Sequence changes in a minibinder against a winged helix-turn-helix regulator

The target was a winged helix-turn-helix transcriptional regulator from Chloroflexota.

Target sequence: MRVISTIQFGKALADETRQKIMALCCCQQLSVSAIAEALGVSQPTISHHLKILKSAGLVRAEREGREVFYTLNQELLAQACCNVAESFAPDHRVSLVE

Starting binder sequence: DNPNRFTAKDLRGVLKFYLKMFQKQGLGIDTAELNAKIDAATSYEEFQEVYEAIAKAVGGEKNMSETQRRYLEAMKAFIELYNQ

Co-folded model of the target and the binder:
Amino acid sequence: MRVISTIQFGKALADETRQKIMALCCCQQLSVSAIAEALGVSQPTISHHLKILKSAGLVRAEREGREVFYTLNQELLAQACCNVAESFAPDHRVSLVE
Amino acid sequence: DNPNRFTAKDLRGVLKFYLKMFQKQGLGIDTAELNAKIDAATSYEEFQEVYEAIAKAVGGEKNMSETQRRYLEAMKAFIELYNQ
């Protein structure tokens, strides 16, 4: 289990690019290449941000075949800030996965 | 730049993140004015003024939902972290 400081957690949340990554991964799993394409950012840059988010517990990585896919840690968002999940899907009858 | 130091830039980013969360809750708040206040703040006291402005915009202490309270508590905690 990885433990990070409150400062490191705050820095993980503060970055505009990381906030965009979290929005994309809210309700779907995505590879580094898919995220990079969606944001118009290089894959090494996206991989760097994902390492930071993973260290903060904000994303989970799962290997499927030869690729690694990332999803938002909805349990952390619900526990630490239960309304972050509602912010991405404020009406459970309306899909915001796009 | 010290990775163990929580800077004003970090704090502005965090405050803007939580403001986006309020907006997505459908609270009809004017985030443009509040974002401008976040960008202009340079001292602990000015960040406290930003906090108070956001709290007022969310609907005040009396009618605050548990969700809104938790967001405000987090924002206050990061402002205090900056002051340390």
């Amino acid at each position: 289990m990885r433990v990070i400081s409150t400062i490191q957690f705050g820095k993980a949340l503060a970055d505009e690019t990381r906030q965009k990554i979290m929005a994309l991964c809210c309700c779907q799993q995505l590879s580094v290449s898919a995220i990079a394409e969606a944001l118009g950012v290089s894959q090494p840059t996206i991989s760097h941000h994902l390492k930071i988010l993973k260290s903060a517990g904000l994303v989970r990585a799962e290997r499927e075949g030869r690729e690694v896919f990332y999803t938002l840690n909805q349990e952390l968002l619900a526990q630490a800030c239960c309304n972050v999940a509602e912010s991405f899907a404020p009406d459970h009858r309306v899909s915001l996965v796009e | 730049d010290n990775p163990n130091r929580f800077t004003a830039k970090d704090l502005r980013g965090v405050l803007k993140f939580y403001l986006k969360m309020f907006q997505k809750q459908g609270l009809g708040i004017d985030t443009a004015e509040l974002n401008a206040k976040i960008d202009a703040a340079t001292s602990y006291e000015e960040f406290q003024e930003v906090y108070e402005a956001i709290a007022k915009a969310v609907g005040g202490e009396k009618n605050m939902s548990e969700t809104q309270r938790r967001y405000l508590e987090a924002m206050k905690a990061f402002i205090e972290l900056y002051n340390q």

All structures and outcomes were computational predictions evaluated at the interface, not measurements.

The first mutant was F6Y+Y18F+M21L+L81Q. Binder F6 had packed against target I7 and G10, and binder L81 against target T6 and I7, while Y18 and M21 had only grazed the target. By the model, the mutant was far less likely to bind. It had no reliable placement, so contacts could not explain the loss, although added polarity at positions 6 and 81 may have suited this largely nonpolar patch poorly.

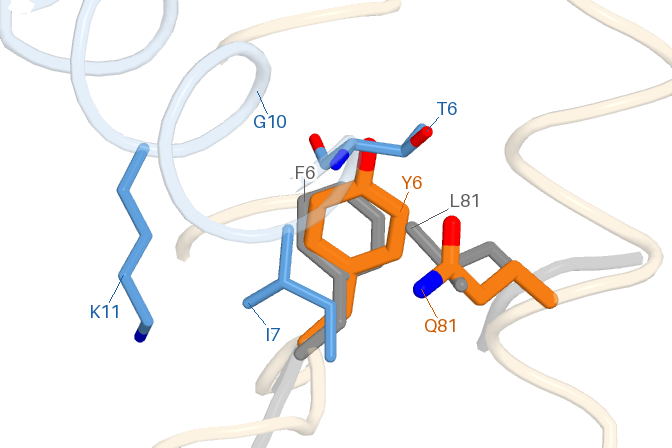
F6Y and L81Q overlaid on the earlier pose near target T6, I7, G10 and K11, with old side chains gray, new ones orange and target residues blue. Here and below, any dashes link polar atoms that lie close in one sampled model; the text follows the consensus of the predictions, so the two can differ.

In G13Y+T67Y, binder G13 had formed a backbone hydrogen bond to target Q19, and T67 had brushed target E86. Predicted binding was weaker. Y13 kept the bond and met target A14 and E16, while Y67 reached target E75 and A78. The binder shifted and its F6 left target I7, suggesting that the bulky rings displaced existing packing.

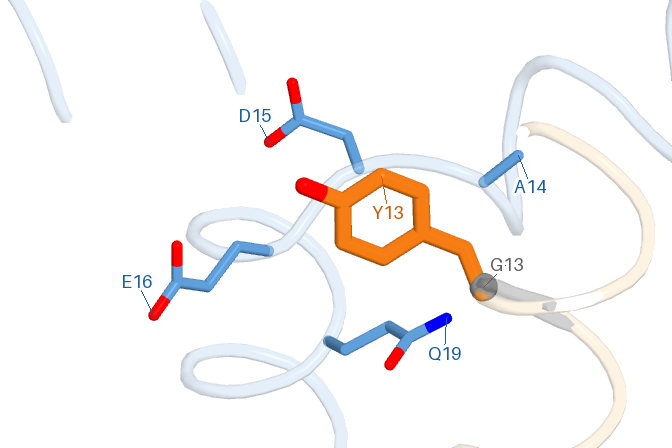
G13Y near target A14, D15, E16 and Q19, with the old binder overlaid on the new pose.

K20I+K76R replaced a binder lysine hydrogen-bonded to target Q19 and another with no lasting contact. This mutant was predicted to bind more tightly and became the parent sequence. I20 only skimmed target Q19 and A23, and R76 stayed free. However, the binder moved, bringing its M21 against target L77 and its K24 against target A23 and C26, which may have accounted for the gain.

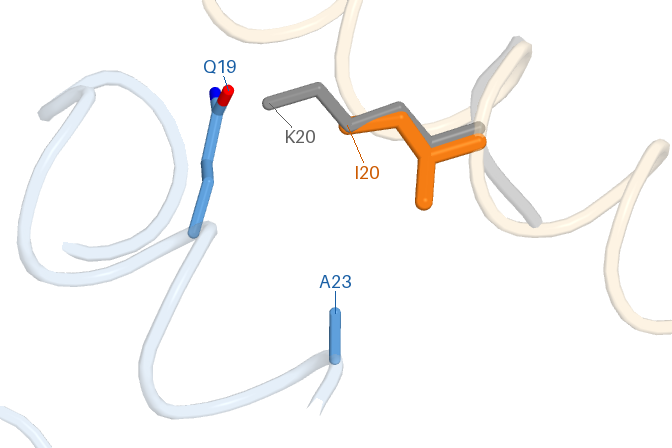
K20I near target Q19 and A23, with the old binder overlaid on the new pose.

Next came F6L+Y18F+E73A. Binder F6 had rested on target I7 and G10, Y18 had hydrogen-bonded to the backbone of target L77, and E73 had lain against target C81. Predicted binding was essentially unchanged, and the parent sequence was kept. L6 retained both partners, F18 packed on target L13 and C81, and A73 grazed target A85. New nonpolar packing apparently balanced the lost bond and contacts lost elsewhere.

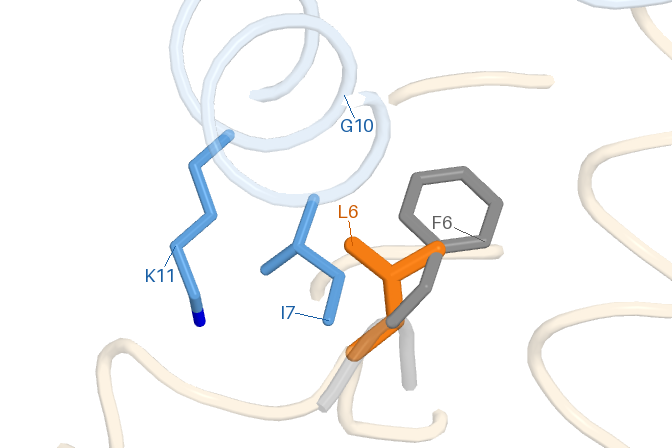
F6L beside target I7, G10 and K11.

Q23K+E73A altered binder Q23, which had no regular partner, and E73, which touched target C81. The model found this mutant about as likely to bind, and it was not adopted. K23 stayed free and A73 still reached target C81, suggesting that this contact did not need a carboxylate.

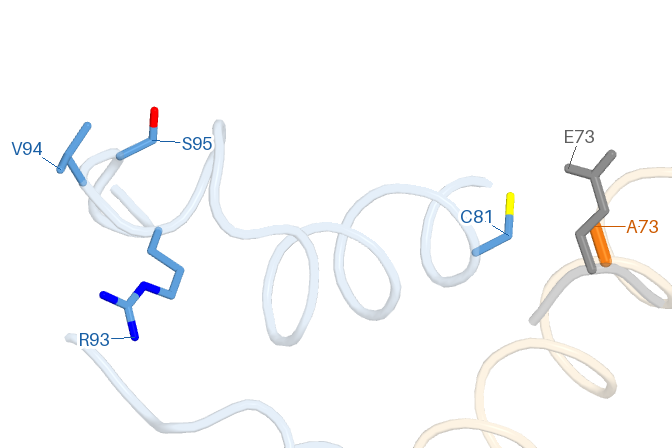
E73A with target C81, R93, V94 and S95.

In D1F+F17P+R70P+Y71K, binder D1 had formed a salt bridge with target K11, and F17 had nestled among target L13, Q19, M22 and L77. Binder R70 and Y71 had both touched target A78, with Y71 also on target L77. Binding was predicted to be much weaker. The pose moved, F1 and K71 lost contact, and P17 and P70 met target F88 and Q79, respectively. Prolines lack the backbone NH that a helix needs, so distortion probably compounded the loss of aromatic packing.

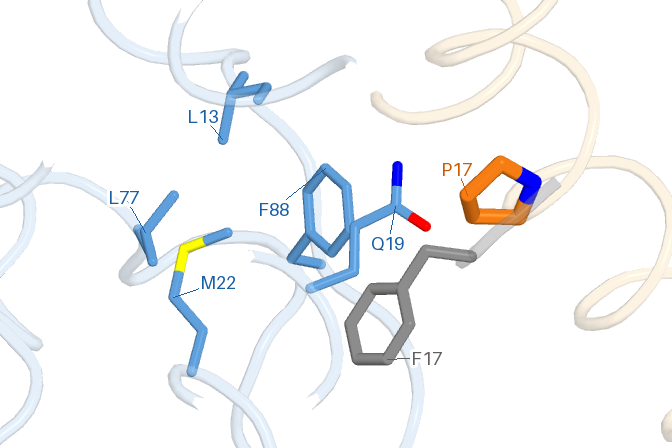
F17P with target L13, Q19, M22, L77 and F88.

K24R+R69A changed binder K24, which had hydrogen-bonded to the target A23 backbone and packed on target A23 and C26, and R69, which had no stable contact. The mutant was less likely to bind, by the model. R24 kept the bond and target C26 but lost the packing on target A23, while A69 stayed free. This small difference did not clearly explain the result.

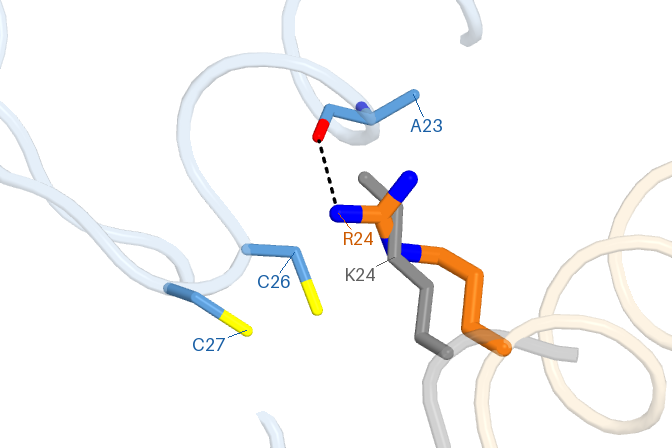
K24R beside target A23, C26 and C27.

Before L72K+E80A, binder L72 had no consistent partner and E80 lay against target F88. Predicted binding weakened. K72 stayed free and A80 still touched target F88, but binder Y18 lost its hydrogen bond and E73 left target C81. The changes may have acted indirectly, by altering how the binder's fourth helix sat.

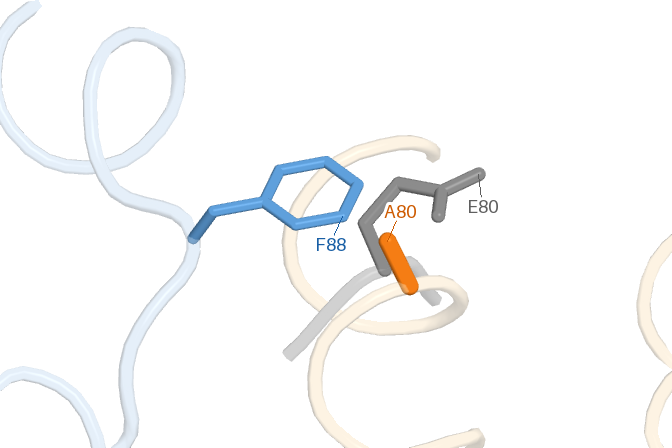
E80A beside target F88.

F6L+A32K+A74G+A77G followed. Binder F6 had contacted target I7 and G10, A74 target A80 and C81, and A77 target V84, while A32 had no steady partner. Tighter binding was predicted, and this became the parent sequence. L6 kept only target G10, K32 stayed free, and the glycines lightly touched the target around V84 and A85. Binder Y18, I20 and E61 gained packing on target C81, Q19 and L96, respectively, though Y18 lost its hydrogen bond. Removing the methyl groups may have let the helices settle together, but no change was tested alone.

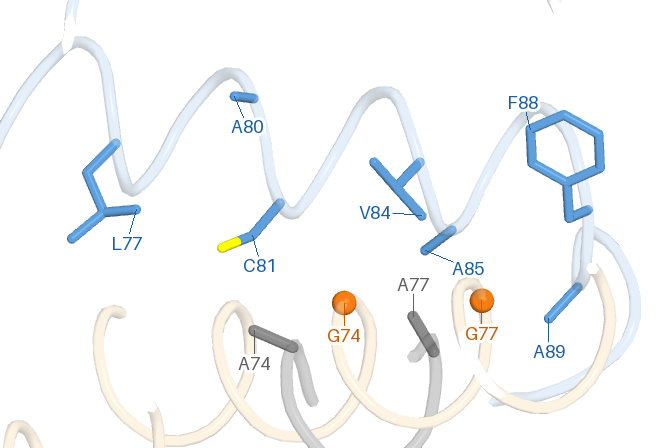
A77G and A74G facing target L77, A80, C81, V84, A85, F88 and A89.

In Y51K+K62A+E73D+E80M, binder Y51 had packed on target H92, E73 on target V94, and E80 on target F88 and A89, while K62 was free. The model made binding far less likely. None of the new residues held a contact, and binder L6 and I20 also lost their packing. Release of the target's C-terminal segment was a plausible cause.

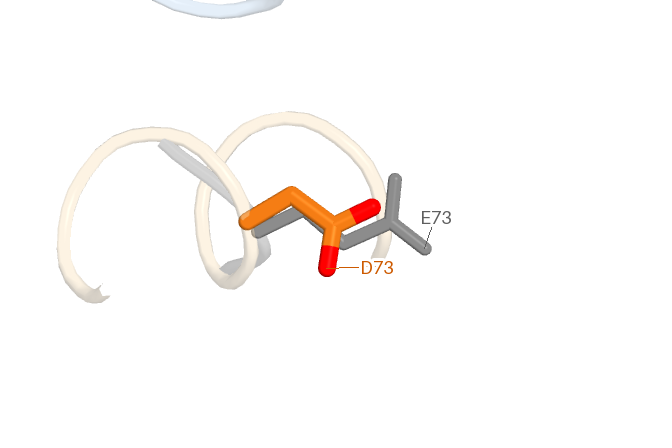
E73D, with the old binder overlaid on the new pose and no target residue near enough to draw.

E33A+E73A removed two binder glutamates, of which only E73 had a regular partner, target V94. Predicted binding stayed about level, and the parent sequence stood. A33 was free, A73 skimmed target C81, A85 and H92, and binder R69 left target V94. The long acidic side chain at 73 again appeared dispensable.

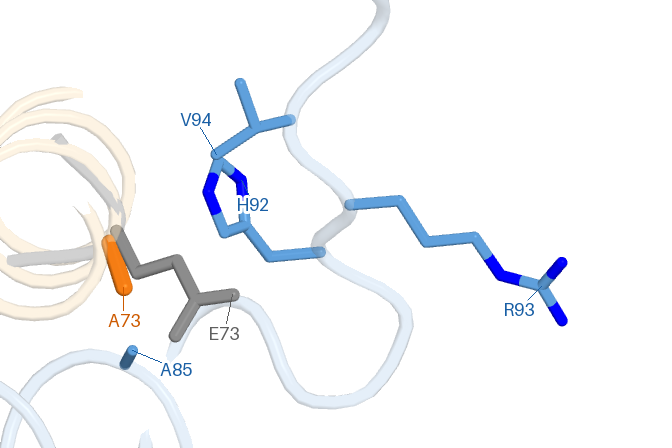
E73A near target A85, H92, R93 and V94.

In Y18F+E73A+Y82W, binder Y18 had packed on target C81 and E73 on target V94, while Y82 had no lasting contact. The mutant was predicted to bind more tightly and was carried forward as the parent sequence. F18 added target L13, A73 made only glancing contacts, W82 stayed free, and binder N4 reached target I4. Phenylalanine plausibly suited this nonpolar site, but Y18F and E73A had both appeared in neutral mutants, so W82 or the combination may have mattered.

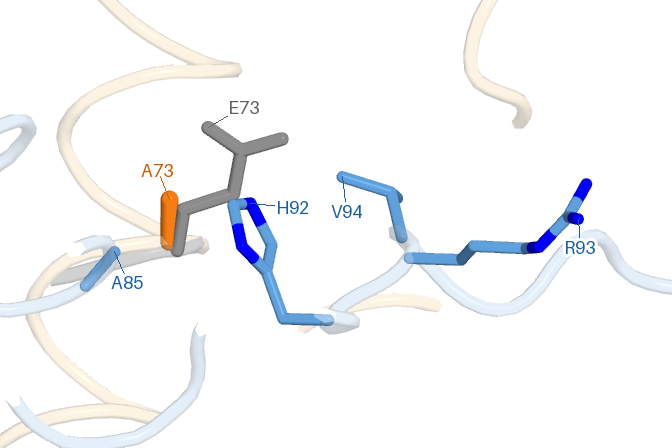
E73A with target A85, H92, R93 and V94.

V14I+E61I+Y71I+A73E altered binder V14 on target G10, E61 on target L96, Y71 on target L77 and C81, and the lightly engaged A73. Predicted binding fell sharply. I14 added target L13 and A14, but I61 lost contact, I71 scarcely reached its partners, and E73 only brushed target A85. Binder F17 also left target L77, so looser packing there probably outweighed the additions.

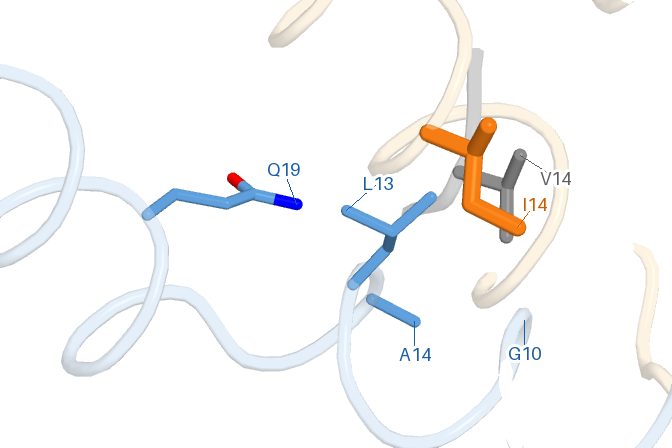
V14I among target G10, L13, A14 and Q19.

In E52D+K56Q+Y71L+E80T, binder Y71 had covered target L77 and C81, and E80 had touched target F88, while E52 and K56 were free. The mutant was predicted to bind more weakly. D52 and Q56 stayed free and T80 kept target F88, but L71 held only target L77, and binder F18 left target L13. Like isoleucine, leucine seemed to cover less than the ring had.

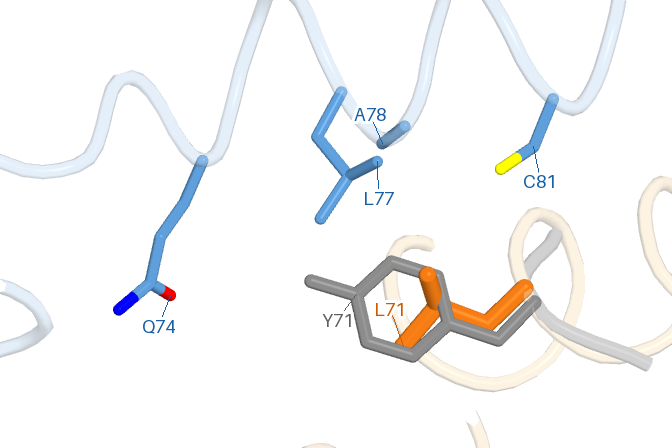
Y71L near target Q74, L77, A78 and C81.

D1R+A73V+R76A changed binder D1, salt-bridged to target K11, along with A73, which skimmed target C81, A85 and H92, and R76, which lay on target H92. Binding became much less likely, by the model. V73 packed on target A85 and A76 kept target H92, but R1 had no partner and binder Y71 left target C81. As with D1F, the salt bridge was gone, and arginine may also have repelled the target lysine.

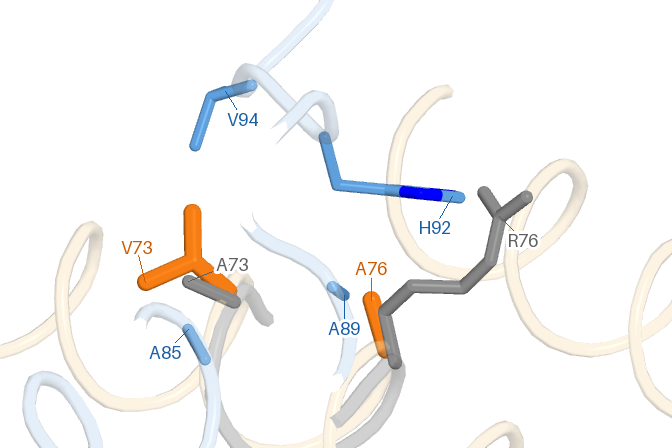
A73V and R76A near target A85, A89, H92 and V94.

In R5K+E61Q+R76F+L81G, the backbone of binder R5 had bonded to target K11, E61 had touched target L96, R76 target H92, and L81 target T6 and F88. Weaker binding was predicted. K5 kept the bond and F76 added target A89, but Q61 lost contact and G81 only grazed target F88. Removing the leucine probably left a nonpolar gap.

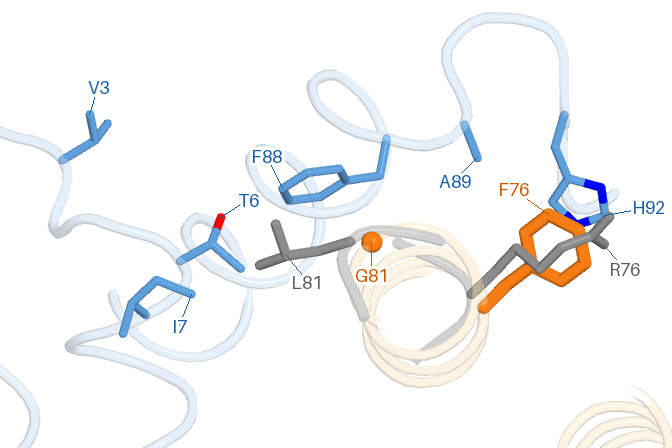
R76F and L81G with target V3, T6, I7, F88, A89 and H92.

The best design overall carried F6L+Y18F+K20I+A32K+E73A+A74G+K76R+A77G+Y82W. It had a confidently modelled interface and was predicted to bind far more tightly than the starting binder.

Final binder sequence: DNPNRLTAKDLRGVLKFFLIMFQKQGLGIDTKELNAKIDAATSYEEFQEVYEAIAKAVGGEKNMSETQRRYLAGMRGFIELWNQ

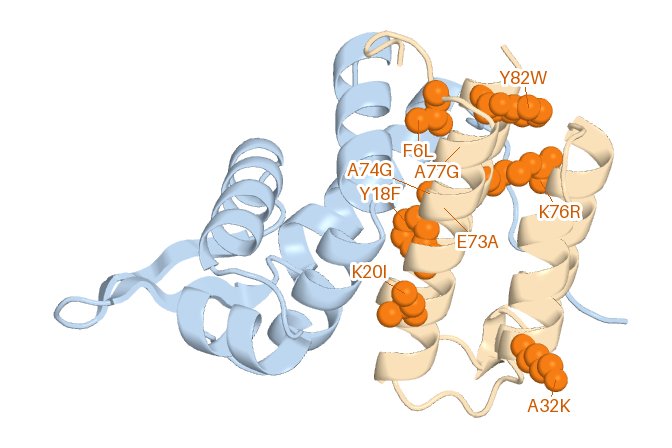
The final complex, with the target pale blue, the binder pale orange and side chains differing from the start as orange spheres.

Overall, the predictions favored aromatic binder residues over the target's nonpolar helical face: F17 on target L13, M22 and L77, F18 on target L13 and C81, and Y71 on target L77 and C81. Binder F78, never varied, lay on target T6, F9, G10, L13 and V84, and binder L81 covered target T6 and F88. The preferred designs also had an acidic binder D1 for target K11, small residues at binder 13, 73, 74 and 77, and binder I20 and K24 near target Q19 and C26. Binder E61, R76 and E80 lay along the target's C-terminal segment.

The predictions disfavored helical prolines, bulk at binder 13, loss of the acid at 1 or the ring at 71, and glutamine or glycine at 81. Because every mutant combined several changes, these single-position preferences remained inferences.